# Designing a nanobody against a DUF4180 protein

The target is a DUF4180 domain-containing protein from Bacillota: MNIKKTEVNGQIIAIVHSDSILLTNEQSALDTMMTISHETESNRITLNKEAISEDFFNLRTRIAGDILQKFINYNIKFAIIGDFSSYTSKSLNDFMYECNKGNHIFFVSSEQEAIDKLSNAK

The starting binder is a nanobody (VHH): QWQLVESGGGLVQAGGSLRLSCTASGFTFSLAVMGWYRQTAGNEREWVAFISKGGRTTYADSVKGRFTISRDNAKNTVYLQMNSLKPEDTAVYYCAAIRRTAGSSSTLIRYWGQGTPVTVSS

Modelled complex:
Amino acid sequence: MNIKKTEVNGQIIAIVHSDSILLTNEQSALDTMMTISHETESNRITLNKEAISEDFFNLRTRIAGDILQKFINYNIKFAIIGDFSSYTSKSLNDFMYECNKGNHIFFVSSEQEAIDKLSNAK
Amino acid sequence: QWQLVESGGGLVQAGGSLRLSCTASGFTFSLAVMGWYRQTAGNEREWVAFISKGGRTTYADSVKGRFTISRDNAKNTVYLQMNSLKPEDTAVYYCAAIRRTAGSSSTLIRYWGQGTPVTVSS
Repeated sequence: MNIKKTEVNGQIIAIVHSDSILLTNEQSALDTMMTISHETESNRITLNKEAISEDFFNLRTRIAGDILQKFINYNIKFAIIGDFSSYTSKSLNDFMYECNKGNHIFFVSSEQEAIDKLSNAK
Repeated sequence: QWQLVESGGGLVQAGGSLRLSCTASGFTFSLAVMGWYRQTAGNEREWVAFISKGGRTTYADSVKGRFTISRDNAKNTVYLQMNSLKPEDTAVYYCAAIRRTAGSSSTLIRYWGQGTPVTVSS
């Protein structure tokens, strides 16, 4: 896991890259996000898509919904950086579209887009 | 090498209180994020509380309002004050220390204590 920090408009953003899977369920997501948040003093965190279990992207597992609820509860804002164009499930694409309109979880294609979304999230 | 030694666990009746301590040695305690985790048989270790280098605290929902994490950097010690204990709080409690490596792009290093058992009887 590699972490760098940037500051935009007074907001610290933690930019995280991992070659290993970090998020497999609600419990590992909380552990990972709380660890990063306290070490970086930021509640605005990016992660590359490859660090997230593919079970997250299968809505039947409920992993994505459970994680979103916890991130709202702990005021964590999270951006997933990757290519989502290969996903064909209508329910998954609708979920990502609605998340991107909100203020907590974003599905984006670049680090700069992640920084833009996180720095403007309310 | 980092050494973390927990103490203060034991048997207590529901509604009671315990104070856990974790003493660190061989290192610069003030540069670490400190935390408490707990684990019940057959389950993953779950996060309980974190305290940052600067003293910012966050708690798991299940313990919020009942548990207080604090640190004394002069004594290299982190505490968990556990009040209004419930049988569901029965677990082995682990101290954790987390630091980030130096540089503009860095990694997290995590160290664990040996654990201290807590049993809350009804």

The site centres on a target helix bearing Asp31, Met34, Thr35, Ser37, His38 and Glu39, with Glu41 in the loop beyond. It also includes the target's N-terminal stretch, Met1 to Lys5, which is mostly strand, and its helical Lys70 and Tyr74. The nanobody meets this surface with its framework and its three binding loops, CDR1 to CDR3.

Numbering is sequential along each chain, with no antibody scheme, and residues belong to the binder unless marked as the target's. All structures and outcomes here are computed predictions, not experimental measurements.

## Trial 1

Q: In CDR2, Arg56 hydrogen-bonds to target Ser37, rests against target His38 and forms a salt bridge with target Glu41. The backbone of Tyr59 hydrogen-bonds to target Tyr74. What does Arg56Tyr + Tyr59Trp do?

A: It is predicted to destabilize the complex greatly. Tyr56 lies against target His38 and Glu41, but the salt bridge and the bonds to target Ser37 are gone. Trp59 only grazes target Tyr74, and the binder shifts. The rings probably cannot replace the lost polar links, though either change could be responsible.

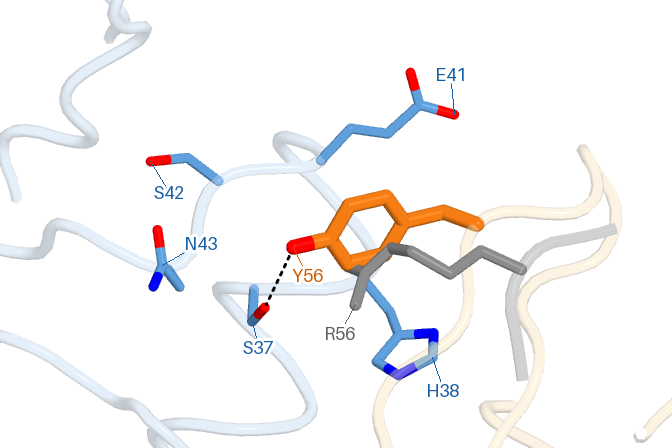
Arg56Tyr is shown with the old side chain gray, the new one orange, and target residues, including Ser37, His38 and Glu41, blue. Each close-up shows one of several predicted models, with close polar atoms joined by dashes; some don't hold up in repeat predictions, and the text doesn't count them.

## Trial 2

Q: Val33 in CDR1 touches target His38 and Glu39, while Arg110 in CDR3 pairs with target Asp31 and hydrogen-bonds to target Thr35. How does Val33Leu + Arg110Lys fare?

A: This is a poorer predicted binder, so the starting design stays. Leu33 meets target Thr35 and His38, and Lys110 keeps the salt bridge without the hydrogen bond. Bonds to target Glu41 and Tyr74 also disappear, perhaps because the larger leucine nudges the binder out of place.

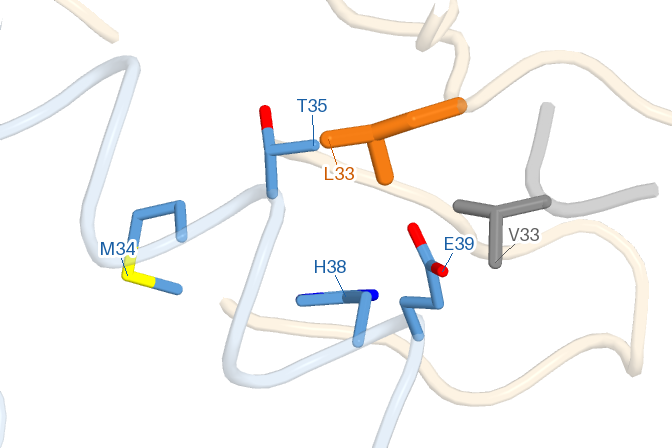
Val33Leu is shown beside target Met34, Thr35, His38 and Glu39.

## Trial 3

Q: Ser106 in CDR3 hydrogen-bonds to the backbone of target Ile3 through both its backbone and its side chain. What follows from Ser106Gly?

A: The change is expected to enhance affinity and is carried forward. Gly106 keeps the backbone bond, while Leu108 gains a backbone bond to target Met1 and a contact with target Thr35. Glycine's flexibility may let the loop lie more neatly along the target strand.

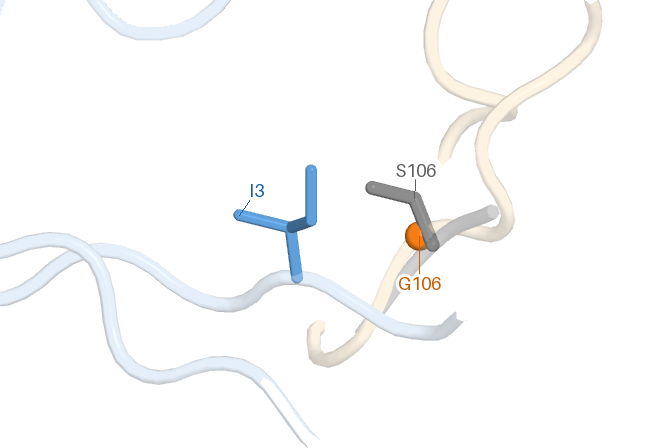
Ser106Gly is shown next to target Ile3.

## Trial 4

Q: In CDR3, Arg99 only brushes target Glu39. Arg100 forms a salt bridge with that glutamate and touches target Ile3, but sits near the positive target Lys5. What happens with Arg99His + Arg100Asp?

A: The variant is expected to be a much weaker binder. His99 makes no lasting contact, and Asp100 places a negative charge beside target Glu39. Turning attraction into repulsion probably outweighs any relief near target Lys5.

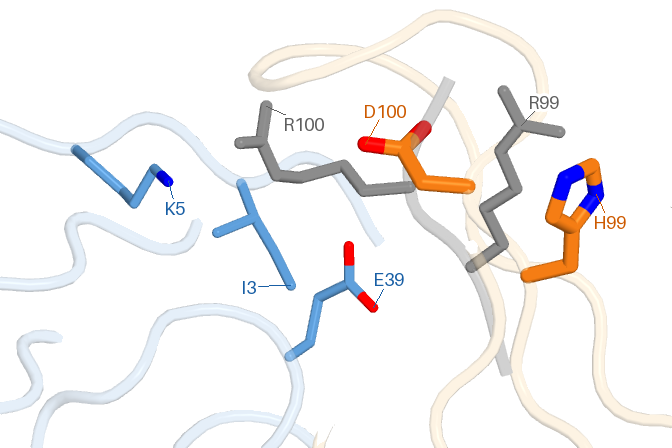
Arg99His + Arg100Asp is shown with target Ile3, Lys5 and Glu39.

## Trial 5

Q: Gly54 in CDR2 lies just within reach of target Glu41, and Tyr59 has its backbone bond to target Tyr74. What does Gly54Lys + Tyr59Asn do?

A: Predicted affinity is about the same, and the pair is not kept. Lys54 rests on target Glu41 and bonds to it through the backbone, but Asn59 loses the bond to target Tyr74, and packing around target His38 thins. The gains and losses may cancel.

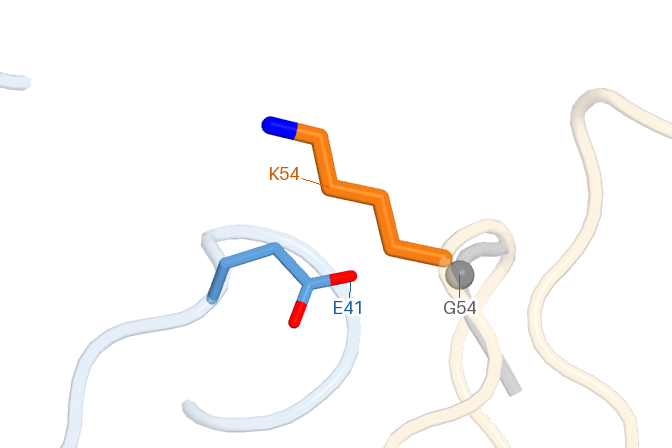
Gly54Lys is shown beside target Glu41.

## Trial 6

Q: Lys53 in CDR2 makes only glancing contact with target Glu39 and Glu41. How does Lys53His fare?

A: It is expected to reduce affinity. His53 gains a hydrogen bond to the backbone of target Glu39, so the contacts do not explain the result. Possibly lysine's charge attracts the two glutamates even from a distance.

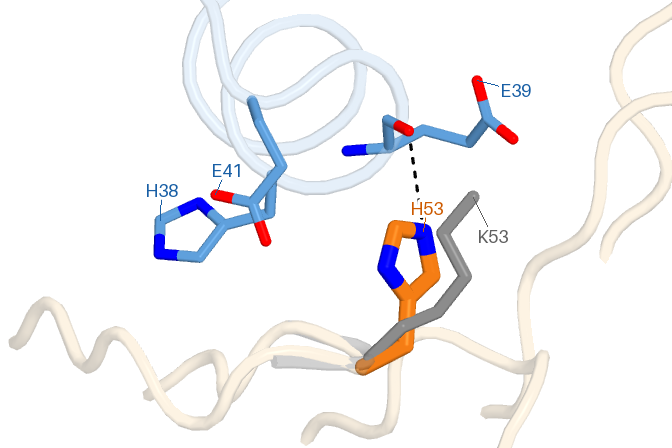
Lys53His is shown with target His38, Glu39 and Glu41.

## Trial 7

Q: Phe50 in CDR2 covers target Met34, Thr35 and His38, and Gly106 pairs backbones with target Ile3. What comes of Phe50Asn + Gly106Leu?

A: The result is a far poorer predicted binder. It cannot be placed reliably on the target, so its contacts are unknown. Losing an aromatic face against the helix, restricting CDR3, or both could be the cause.

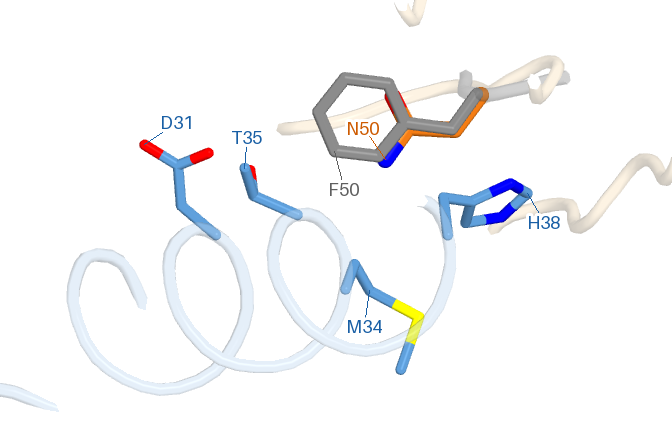
Phe50Asn is shown with target Asp31, Met34, Thr35 and His38.

## Trial 8

Q: Phe50 sits on the target helix, where Arg110 bonds to target Asp31 and Thr35. What is the effect of Phe50Tyr + Arg110Ile?

A: The pair is predicted to destabilize the complex severely. Tyr50 keeps the ring contacts and adds a hydrogen bond to target Thr35, but Ile110 cannot form a salt bridge, and framework Tyr37 switches from target Asp31 to target Thr35. Depriving that aspartate of these partners is a likely cost.

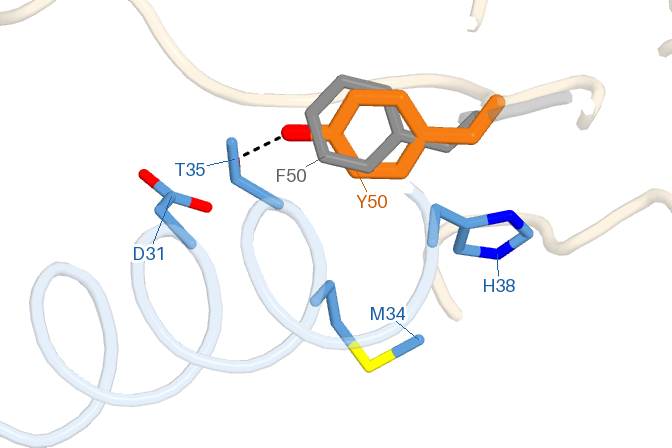
Phe50Tyr is shown against target Asp31, Met34, Thr35 and His38.

## Trial 9

Q: Ile51 in CDR2 skims target His38, and Thr107 in CDR3 skims target Met1 and Asn2. What does Ile51Lys + Thr107Lys do?

A: Predicted binding is essentially unchanged, and neither change is kept. Lys51 finds no regular partner, Lys107 remains marginal, and Arg56 loses its salt bridge to target Glu41. Added positive charge seems to offer little without an acid to pair with.

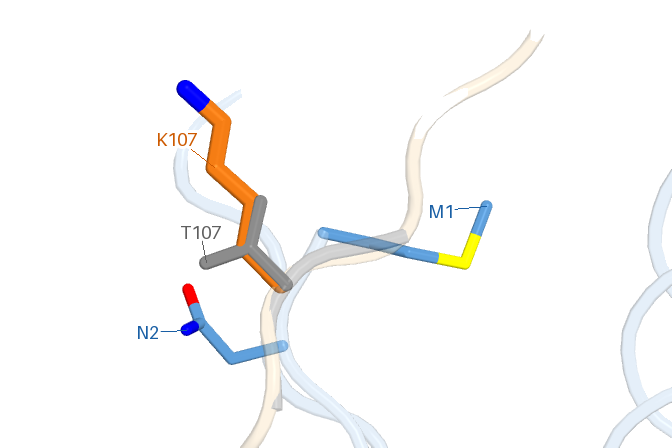
Thr107Lys is shown near target Met1 and Asn2.

## Trial 10

Q: Arg56 engages target Ser37, His38 and Glu41, while Arg100 engages target Ile3 and Glu39, close to target Lys5. How does Arg56Tyr + Arg100Glu fare?

A: It is expected to reduce affinity sharply, and no dependable bound arrangement emerges. Both arginines paired with target glutamates, so removing them while adding an acid probably spoils the charge match.

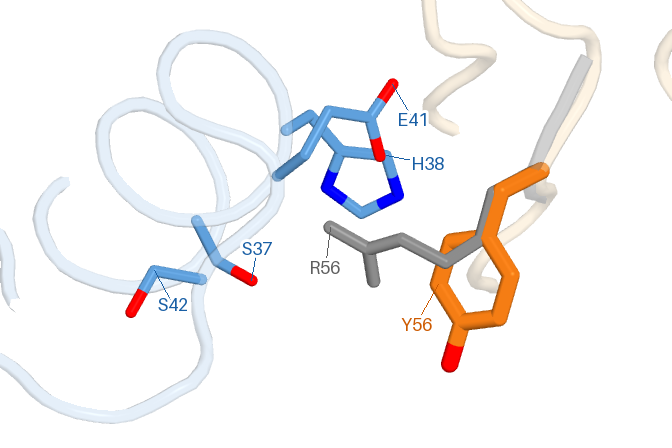
Arg56Tyr, overlaid on the earlier design's pose, is shown with target Ser37, His38 and Glu41.

## Trial 11

Q: In CDR3, Arg99 hardly reaches target Glu39, and Ser105 lies against target Lys4. What follows from Arg99Ser + Ser105Val?

A: The pair is predicted to stabilize the complex and joins Gly106 in the best design so far. Both positions keep their contacts and Arg100 loses a backbone bond to target Glu39, so the contacts offer no clear explanation. Valine favors extended backbones and may suit both the neighboring strand and the hydrocarbon stem of target Lys4.

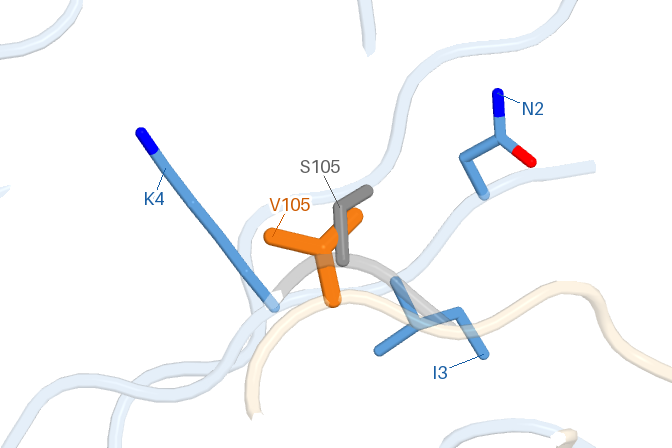
Ser105Val is shown alongside target Asn2, Ile3 and Lys4.

## Trial 12

Q: Arg100 spans target Ile3 and Glu39, and Gly106 bonds to the backbone of that isoleucine. What happens with Arg100Lys + Gly106Leu?

A: This is a much poorer predicted binder. Lys100 keeps the charge but loses the salt bridge. Leu106 retains the backbone bond, yet Val105 leaves target Lys4 and Leu108 loses the contacts gained in trial 3. Shorter reach at 100 and lower flexibility at 106 may both contribute.

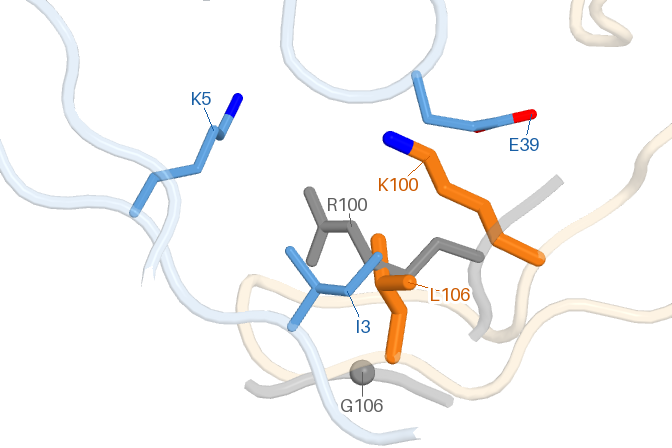
Arg100Lys + Gly106Leu is shown with target Ile3, Lys5 and Glu39.

## Trial 13

Q: Val33 contacts target His38 and Glu39, and Arg110 bonds to target Asp31 and Thr35. What does Val33Ala + Arg110Lys do?

A: The variant is expected to be a stronger binder and becomes the best design so far. Ala33 touches only target His38, while Lys110 keeps both bonds and also leans on target Thr35. Gly54 gains a backbone bond to target Glu41, and Ile98 reaches target Glu39. Trial 2 also had Lys110, though in an earlier design, so the contrast suggests that a small residue at 33 lets the loops settle closer.

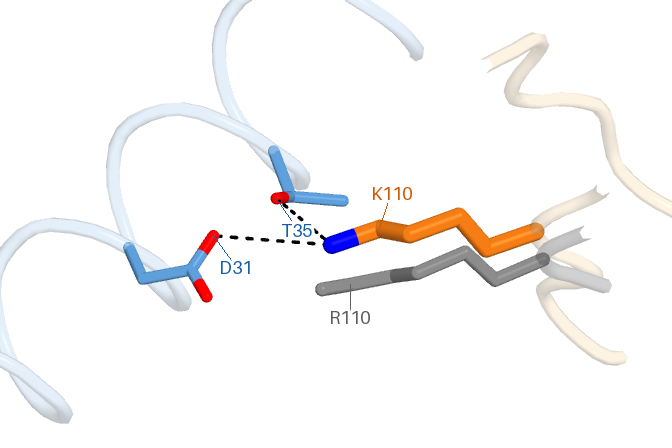
Arg110Lys is shown beside target Asp31 and Thr35.

## Trial 14

Q: Arg56 bonds to target Ser37 and Glu41, and Arg100 holds target Ile3 and Glu39. What is the effect of Arg56Ser + Arg100Lys?

A: The pair is predicted to destabilize the complex greatly. Ser56 merely grazes target His38, and Lys100 touches target Glu39 without a salt bridge. Arginine's length and broad charged tip probably matter at one or both positions.

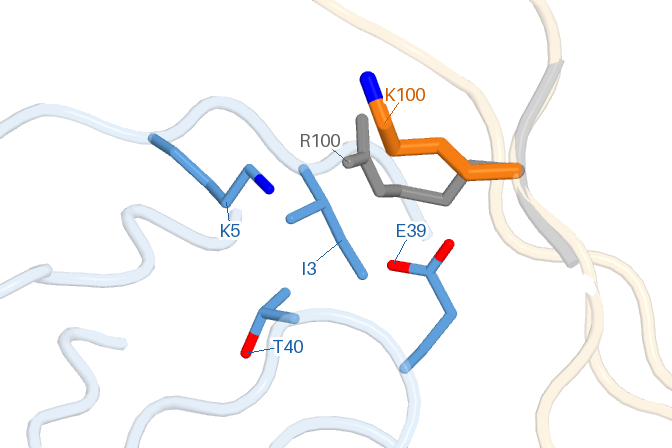
Arg100Lys is shown with target Ile3, Lys5, Glu39 and Thr40.

## Trial 15

Q: Ile51 has little contact with target His38, whereas Thr58, also in CDR2, hydrogen-bonds to it and nestles among target Met34, His38 and Tyr74. How does Ile51Tyr + Thr58Gln fare?

A: The variant is expected to be a weaker binder. Tyr51 makes no persistent contact. Gln58 trades the bond to target His38 for one to the backbone of target Tyr74 and stops packing against that residue, which also loses its bond from Tyr59. Compact threonine may fit this niche better.

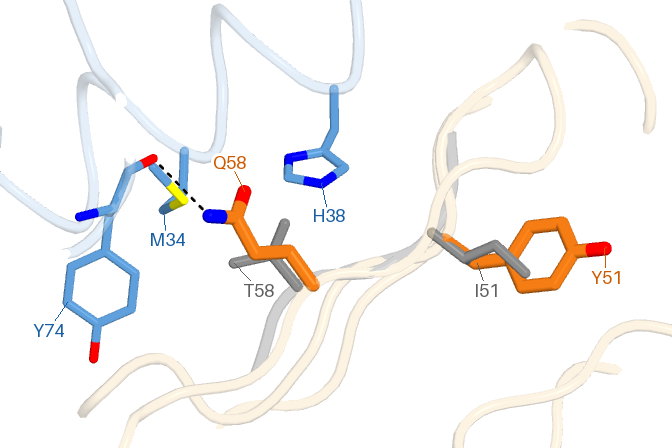
Ile51Tyr + Thr58Gln is shown with target Met34, His38 and Tyr74.

## Trial 16

Q: Ala33 rests against target His38. What comes of Ala33Leu alone?

A: It gives a far poorer predicted binder, with no trustworthy placement on the target. Together with trials 2 and 13, this suggests that there is too little room for leucine against the helix.

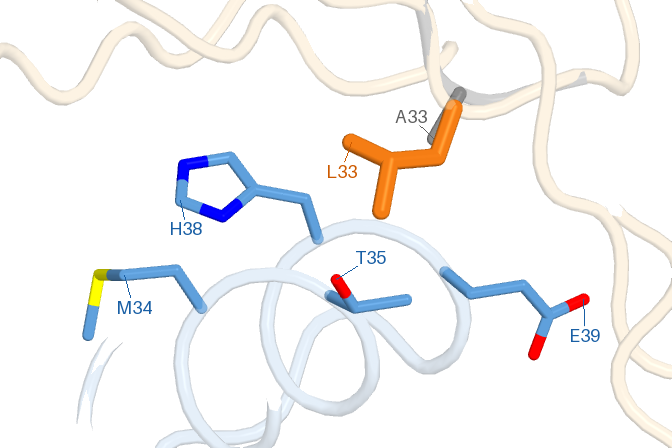
Ala33Leu, overlaid on the earlier design's pose, is shown with target Met34, Thr35, His38 and Glu39.

## Trial 17

Q: Ser99 makes only passing contact with target Glu39. What does Ser99Arg, which restores the starting residue, do?

A: Predicted affinity stays about level, and Ser99 is retained. Arg99 is equally peripheral, although Arg100 regains its backbone bond to target Glu39. This points to Val105 as the likely source of the gain in trial 11.

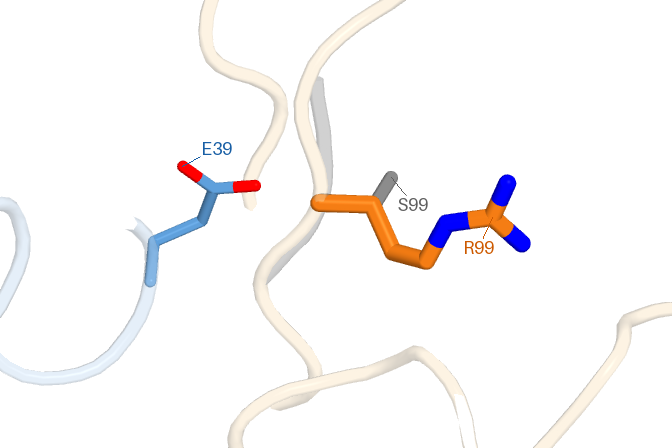
Ser99Arg is shown near target Glu39.

## The final design

The best design overall comes from trial 13 and is a far better predicted binder than the start, with a confidently modelled interface. It carries Val33Ala + Arg99Ser + Ser105Val + Ser106Gly + Arg110Lys.

Its sequence is: QWQLVESGGGLVQAGGSLRLSCTASGFTFSLAAMGWYRQTAGNEREWVAFISKGGRTTYADSVKGRFTISRDNAKNTVYLQMNSLKPEDTAVYYCAAISRTAGSVGTLIKYWGQGTPVTVSS

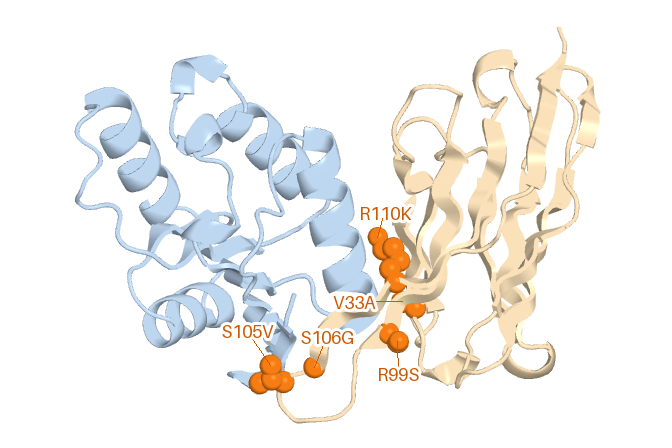
The final complex is shown with the target pale blue, the binder pale orange, and side chains that differ from the start as orange spheres.

## What this target wants

The predictions favor positive side chains that reach the target's acids: Arg56 for target Glu41, Arg100 for target Glu39, and lysine or arginine at 110 for target Asp31. Nearby, lysine is preferred to histidine at 53.

Against the target helix, they favor a small Ala33, an aromatic Phe50 and a compact Thr58. Along the target strand, they favor a flexible Gly106 and probably a branched Val105, with Leu108 adding backbone pairing. Framework Tyr37, Trp47 and Asp61 also contribute contacts but are untested, while position 99 accepts either serine or arginine.

The predictions argue against leucine at 33 or 106, an acid or lysine at 100, and neutral replacements at 56 or 110. The evidence at 50, 56, 58, 100 and 110, and for leucine at 106, comes only from paired changes, so those preferences are less certain.